# Nanobody variants against DNA polymerase III subunit psi

The target is bacterial DNA polymerase III subunit psi: MNKYLHAMGIELWRSRQDSPSQVPFMLLVPDADERVLQHPLVLKVLALLGLEAGQCSVGNRPVAGQEVIWNMFPEPVEGAWLHSSQPAQLMSGSEGKRALWQQIWHRLEAK

Starting nanobody, numbered sequentially along its chain: QWQLVESGGGLVQAGGSLRLSCTASGFTLISALVGWYRQTAGNEREWVAFIAEDGIKNYADSVKGRFTISRDNAKNTVYLQMNSLKPEDTAVYYCAAVDWIDGRRVDYWGQGTPVTVSS

Predicted complex (target, then binder):
Amino acid sequence: MNKYLHAMGIELWRSRQDSPSQVPFMLLVPDADERVLQHPLVLKVLALLGLEAGQCSVGNRPVAGQEVIWNMFPEPVEGAWLHSSQPAQLMSGSEGKRALWQQIWHRLEAK
Amino acid sequence: QWQLVESGGGLVQAGGSLRLSCTASGFTLISALVGWYRQTAGNEREWVAFIAEDGIKNYADSVKGRFTISRDNAKNTVYLQMNSLKPEDTAVYYCAAVDWIDGRRVDYWGQGTPVTVSS
Repeated sequence: MNKYLHAMGIELWRSRQDSPSQVPFMLLVPDADERVLQHPLVLKVLALLGLEAGQCSVGNRPVAGQEVIWNMFPEPVEGAWLHSSQPAQLMSGSEGKRALWQQIWHRLEAK
Repeated sequence: QWQLVESGGGLVQAGGSLRLSCTASGFTLISALVGWYRQTAGNEREWVAFIAEDGIKNYADSVKGRFTISRDNAKNTVYLQMNSLKPEDTAVYYCAAVDWIDGRRVDYWGQGTPVTVSS
């Protein structure tokens, strides 16, 4: 381990969001349940956007240095690519899924 | 080698109907998000409709109520039924599909089928 990092006490204040392994993208999920990244619908949507689950983190608040790609809170988030309810709610009806598919299609089309 | 081929275009009088087909070979459309676009000479491409694997569909306002998108997975084909056609519907119609295969996004597109609607 690099002794400069230890000597400066960097390890004492370092958090996961500041680590070199921090991923570039984030899903905002009210309960911050990481299992959302294993949901079949989520995996398909990420793949359609050109992303892998390993490039994304899950949290309940934005983190500096991460781009919010999918907001699952009721309130809008500036700059989020997609906005929807959580997967369990989406699976119970068609209107939320239709709105999500329209956002995805629009984003694919804008290329 | 994959191929996505549009067919069913042609000349039709205003008020008439056509059914366009978008058929895949070398891959399956079962899990794909499939859409139709159209383009007139000198104009930007216009989105027309899409259908997702779960049957969710959407349409551009200009065709809503006149056009219907559907899929037949047994024939590996997506259809665009175009009713009450107008001269403004004259364009080259393109099919496009997007899917997730082995964790990778894959895009497919056809070469287009011309539709002419005469008054």

All structures and binding effects described here are computed, and only experiments could confirm them.

## CDR1, CDR2 and the target tryptophans

In trial 1, the binder mutations F50→D + A52→V give a design predicted to bind more weakly than the start, which remains the incumbent. Originally, F50 in CDR2 rests against target W101, Q102 and W105, and A52 against W101. The variant cannot be placed reliably. A charge beside the tryptophans or extra bulk at position 52 could be responsible.

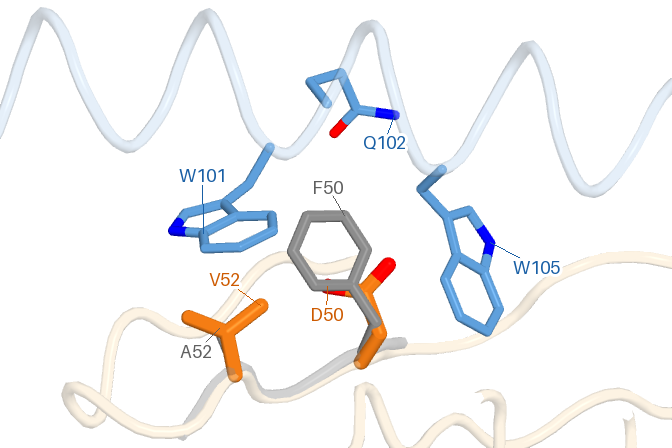
F50→D + A52→V laid onto the earlier pose near target W101, Q102 and W105, with old side chains gray, new ones orange and target residues blue. Here and below, any dashes link polar atoms that lie close in one sampled model; the discussion ignores those that don't recur across predictions.

Trial 2, L33→V in CDR1, is expected to give a weaker binder. Leucine contacts target W101 and W105, and the shorter valine may fail to reach them, although its position is uncertain.

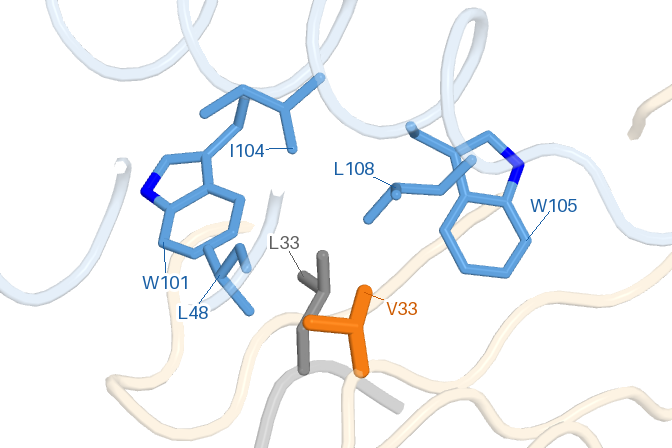
L33→V with target L48, W101, I104, W105 and L108.

With S31→F, trial 3 is predicted to bind more weakly. S31 in CDR1 forms a backbone hydrogen bond with target K44. No dependable complex emerges for the variant; a large ring may be hard to accommodate here.

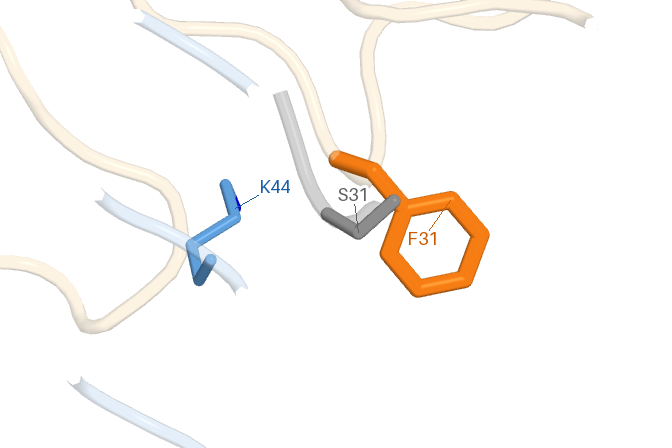
S31→F beside target K44.

Trial 4 introduces E53→M in CDR2 and is expected to be a much stronger binder, becoming the incumbent. A salt bridge to target K44 gives way to methionine contact with target W101. Binder Y37 also gains a hydrogen bond to target W105, while binder W47 and D54 settle against target H106 and W101, respectively. Covering the tryptophan with a flexible nonpolar chain appears to be worth more than the charge pair.

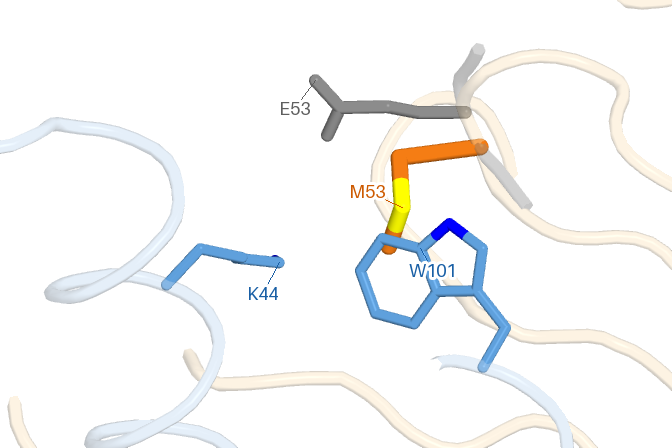
E53→M with target K44 and W101.

For F50→V, trial 5 predicts much weaker binding. Valine keeps contact with target W105 but loses W101 and Q102, and the nanobody shifts on the target. A small branched side chain probably cannot span the surface that the ring covers.

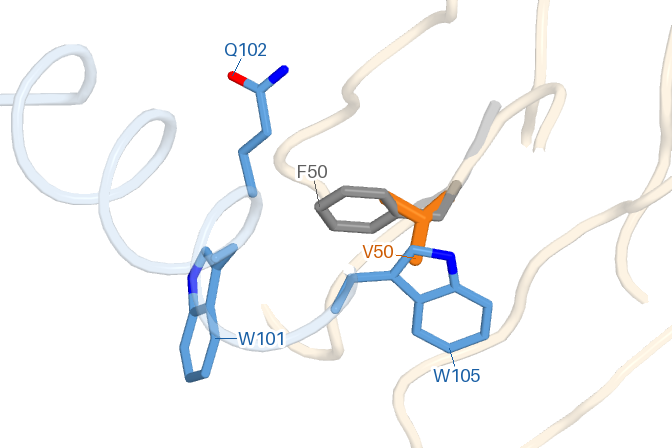
F50→V with target W101, Q102 and W105.

Trial 6 combines S31→D + N58→R and is expected to be a far weaker binder. In the incumbent, S31 has its backbone bond with target K44, while N58 lies against target R98 and hydrogen-bonds to its backbone. The new arrangement is uncertain. Repulsion between the arginines is plausible, but cannot be separated from the effect of the aspartate.

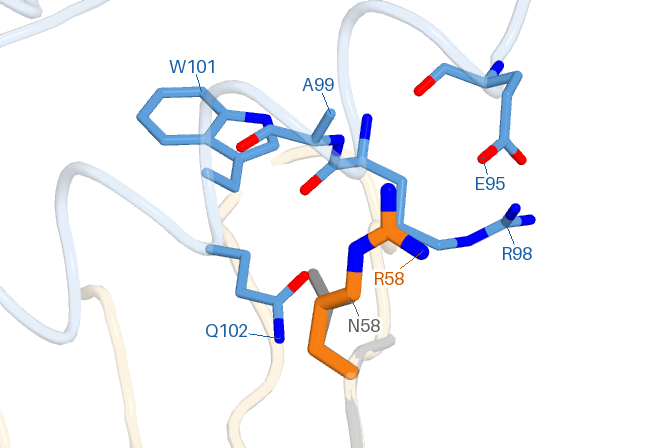
N58→R laid onto the earlier pose near target R98, W101 and Q102.

The F50→Y variant of trial 7 is predicted to bind much more weakly. Tyrosine retains the contacts with target W101, Q102 and W105 and adds hydrogen bonds to W101 and Q102. However, binder W47 leaves target H106, and binder N58 and R105 lose their bonds to the backbones of target R98 and L108. Accommodating the hydroxyl seems to cost more across the interface than it gains locally.

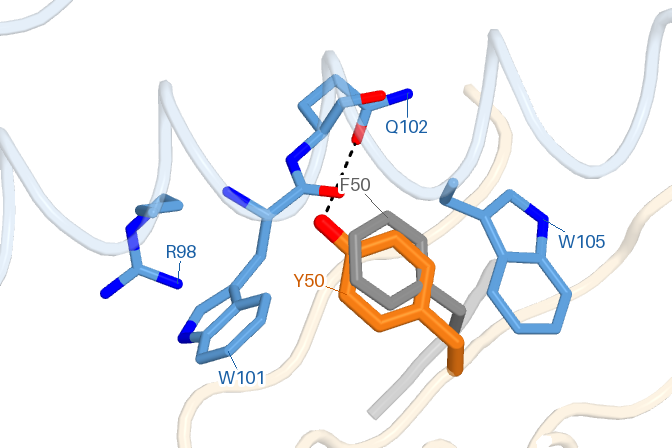
F50→Y with target R98, W101, Q102 and W105.

## CDR3 and the flanks of the site

Trial 8, V34→L + D107→T, is expected to yield a much weaker binder. V34 in CDR1 only grazes target W105, and D107 in CDR3 hydrogen-bonds to the backbone of target K111. Losing that bond or disturbing CDR1 might matter, but the modelled complex is too uncertain to say.

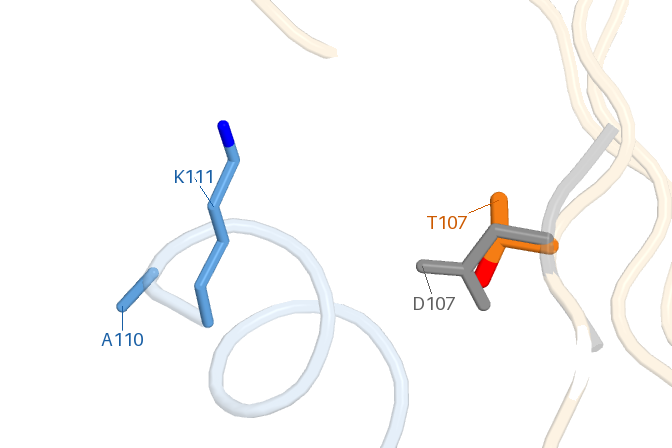
D107→T with target A110 and K111.

Carrying W100→V in CDR3, trial 9 is predicted to bind more tightly and becomes the incumbent. Tryptophan rests only on target A47, whereas valine meets K44, A47 and L48, suggesting that a compact side chain fits this helical patch better. Binder D54 trades its packing against target W101 for a salt bridge to K97, and binder W47 loses contact with target H106.

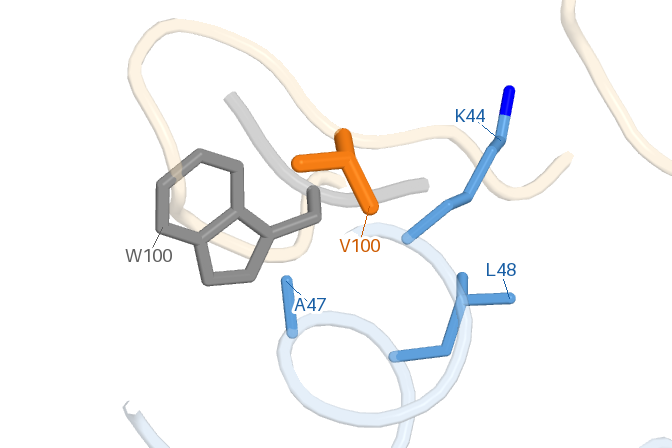
W100→V with target K44, A47 and L48.

## Packing along the target helix from S94 to W105

In trial 10, A52→L is predicted to make the nanobody bind far more weakly. Leucine still touches target W101, but binder M53 and I56 lose their contacts with that ring, and D54 loses its hydrogen bond to it. Alanine's small size probably lets these neighbours close around the tryptophan.

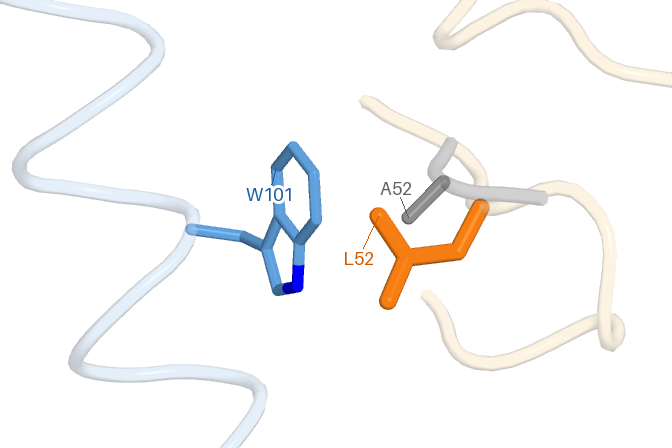
A52→L beside target W101.

Trial 11, I56→L, leaves predicted binding about the same, and the incumbent stays. Either isomer lies against target S94, K97, R98 and W101, so the exact branching appears unimportant. Binder N58 no longer packs against target R98, at little evident cost.

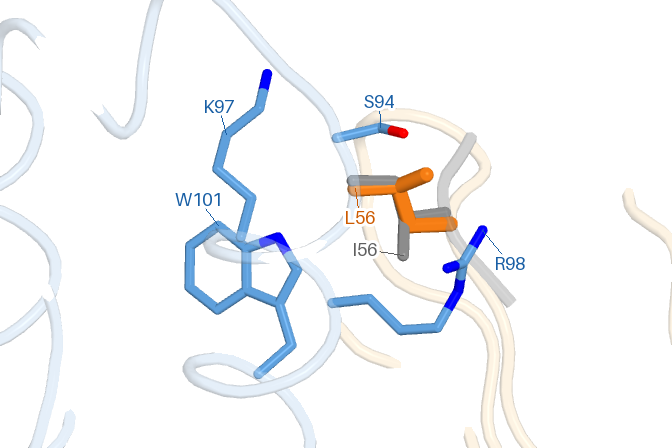
I56→L with target S94, K97, R98 and W101.

A weaker binder is expected from G35→M in trial 12. Glycine in CDR1 scarcely reaches target W105. Methionine makes fuller contact, but binder L33 loses both W101 and W105 of the target, suggesting that the added bulk displaces a useful neighbour.

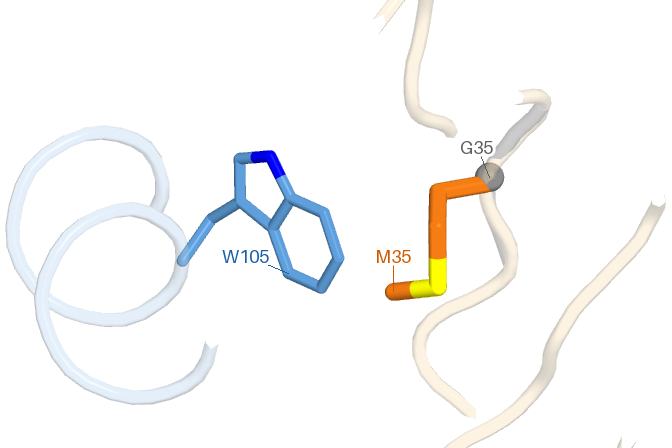
G35→M beside target W105.

Trial 13 pairs F50→N + N58→E and is predicted to bind much more weakly. Position 50 keeps target W105 but loses W101 and Q102. Position 58 still hydrogen-bonds to target Q102 but gives up its packing and backbone bond with target R98. The result agrees with the other F50 replacements, though either mutation could contribute.

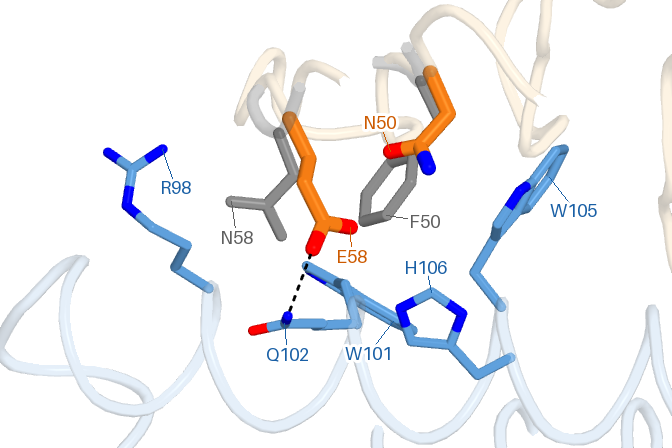
F50→N + N58→E with target R98, W101, Q102, W105 and H106.

## The loops at target K44, R98 and L108

With S31→V + V98→Y, trial 14 is expected to be a stronger binder, and both mutations pass into the incumbent. In CDR3, V98 contacts target L48 and L108, whereas tyrosine lies against target W105 and L108. Binder R105 gains a bond to the backbone of target L48, and binder D54 again packs against target W101. Meanwhile, V31 only brushes target K44, without serine's backbone bond, binder D99 loses its salt bridge to that lysine, and binder L33 leaves target W101. The new aromatic contact may outweigh these losses, but neither mutation is tested alone.

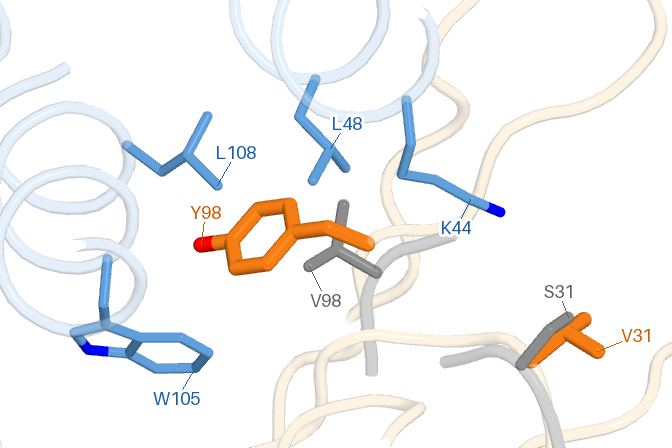
S31→V + V98→Y with target K44, L48, W105 and L108.

Trial 15, L33→K + A96→P, is predicted to bind far more weakly. L33 rests on target W105, which A96 touches only lightly, and the variant has no reliable placement. Lysine would bring charge to a nonpolar patch, while proline could distort the base of CDR3.

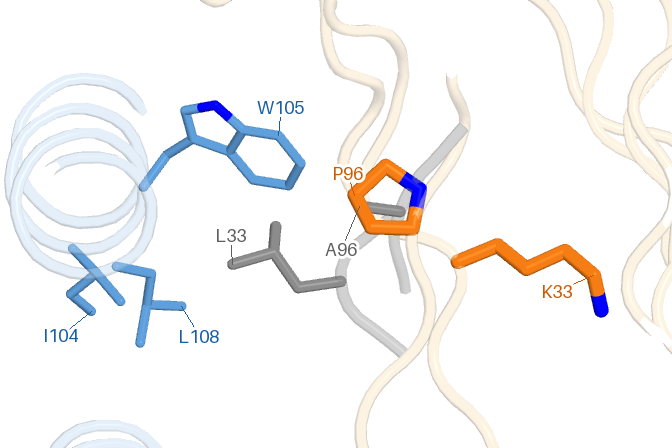
L33→K + A96→P laid onto the earlier pose near target I104, W105 and L108.

The V31→S + K57→Y variant of trial 16 is predicted to bind more tightly and becomes the incumbent. The restored serine regains its backbone bond with target K44, the salt bridge from binder D99 to K44 returns, and binder L33 again meets target W101. Position 57 keeps its backbone bond with target R98 as either residue. The recovered contacts suggest a role for serine; any contribution from tyrosine is neither isolated nor explained by its contacts.

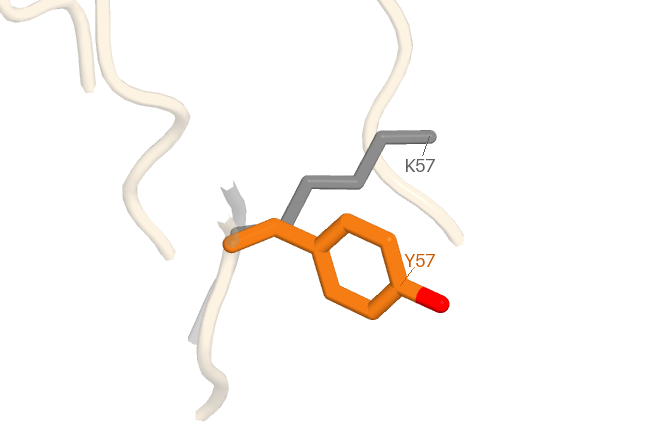
K57→Y, with no target residue close enough to be drawn.

## The interface as a whole

The best design overall comes from trial 16. It carries E53→M + K57→Y + V98→Y + W100→V and is expected to be a much stronger binder than the start.

Its sequence is: QWQLVESGGGLVQAGGSLRLSCTASGFTLISALVGWYRQTAGNEREWVAFIAMDGIYNYADSVKGRFTISRDNAKNTVYLQMNSLKPEDTAVYYCAAYDVIDGRRVDYWGQGTPVTVSS

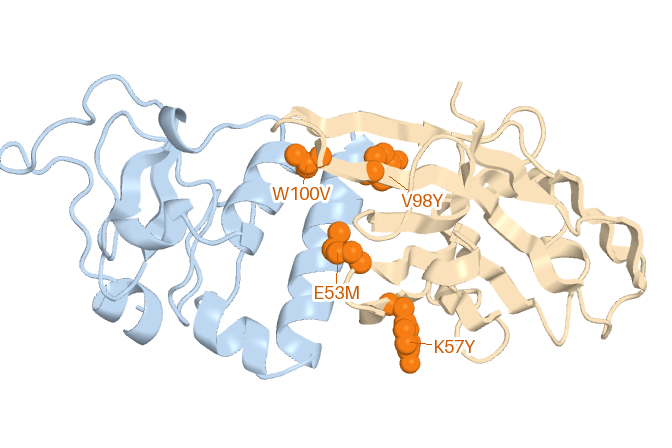
The whole complex, with the target pale blue, the binder pale orange and the side chains that differ from the start as orange spheres.

The predictions favor a binder that covers target W101 and W105 with closely fitted nonpolar side chains: leucine at 33, phenylalanine at 50, a small alanine at 52 and methionine at 53, with isoleucine or leucine at 56. Framework Y37 and W47 extend this surface, and binder Y37, D54 and N58 hydrogen-bond to target W105, W101 and Q102, respectively.

At target K44, A47 and L48, the predictions favor compact valine over tryptophan at binder position 100. The best combination also holds target K44 through binder S31 and D99, and places binder Y98 against target W105 and L108.

They disfavor replacing F50, even with tyrosine, shortening L33, or putting large side chains at binder positions 31, 35 and 52. New charges near the target's tryptophans and R98 also look unfavorable, although that evidence comes only from paired mutations. An added contact appears to be a poor trade when it pulls neighbouring binder residues away from the tryptophan-bearing helix.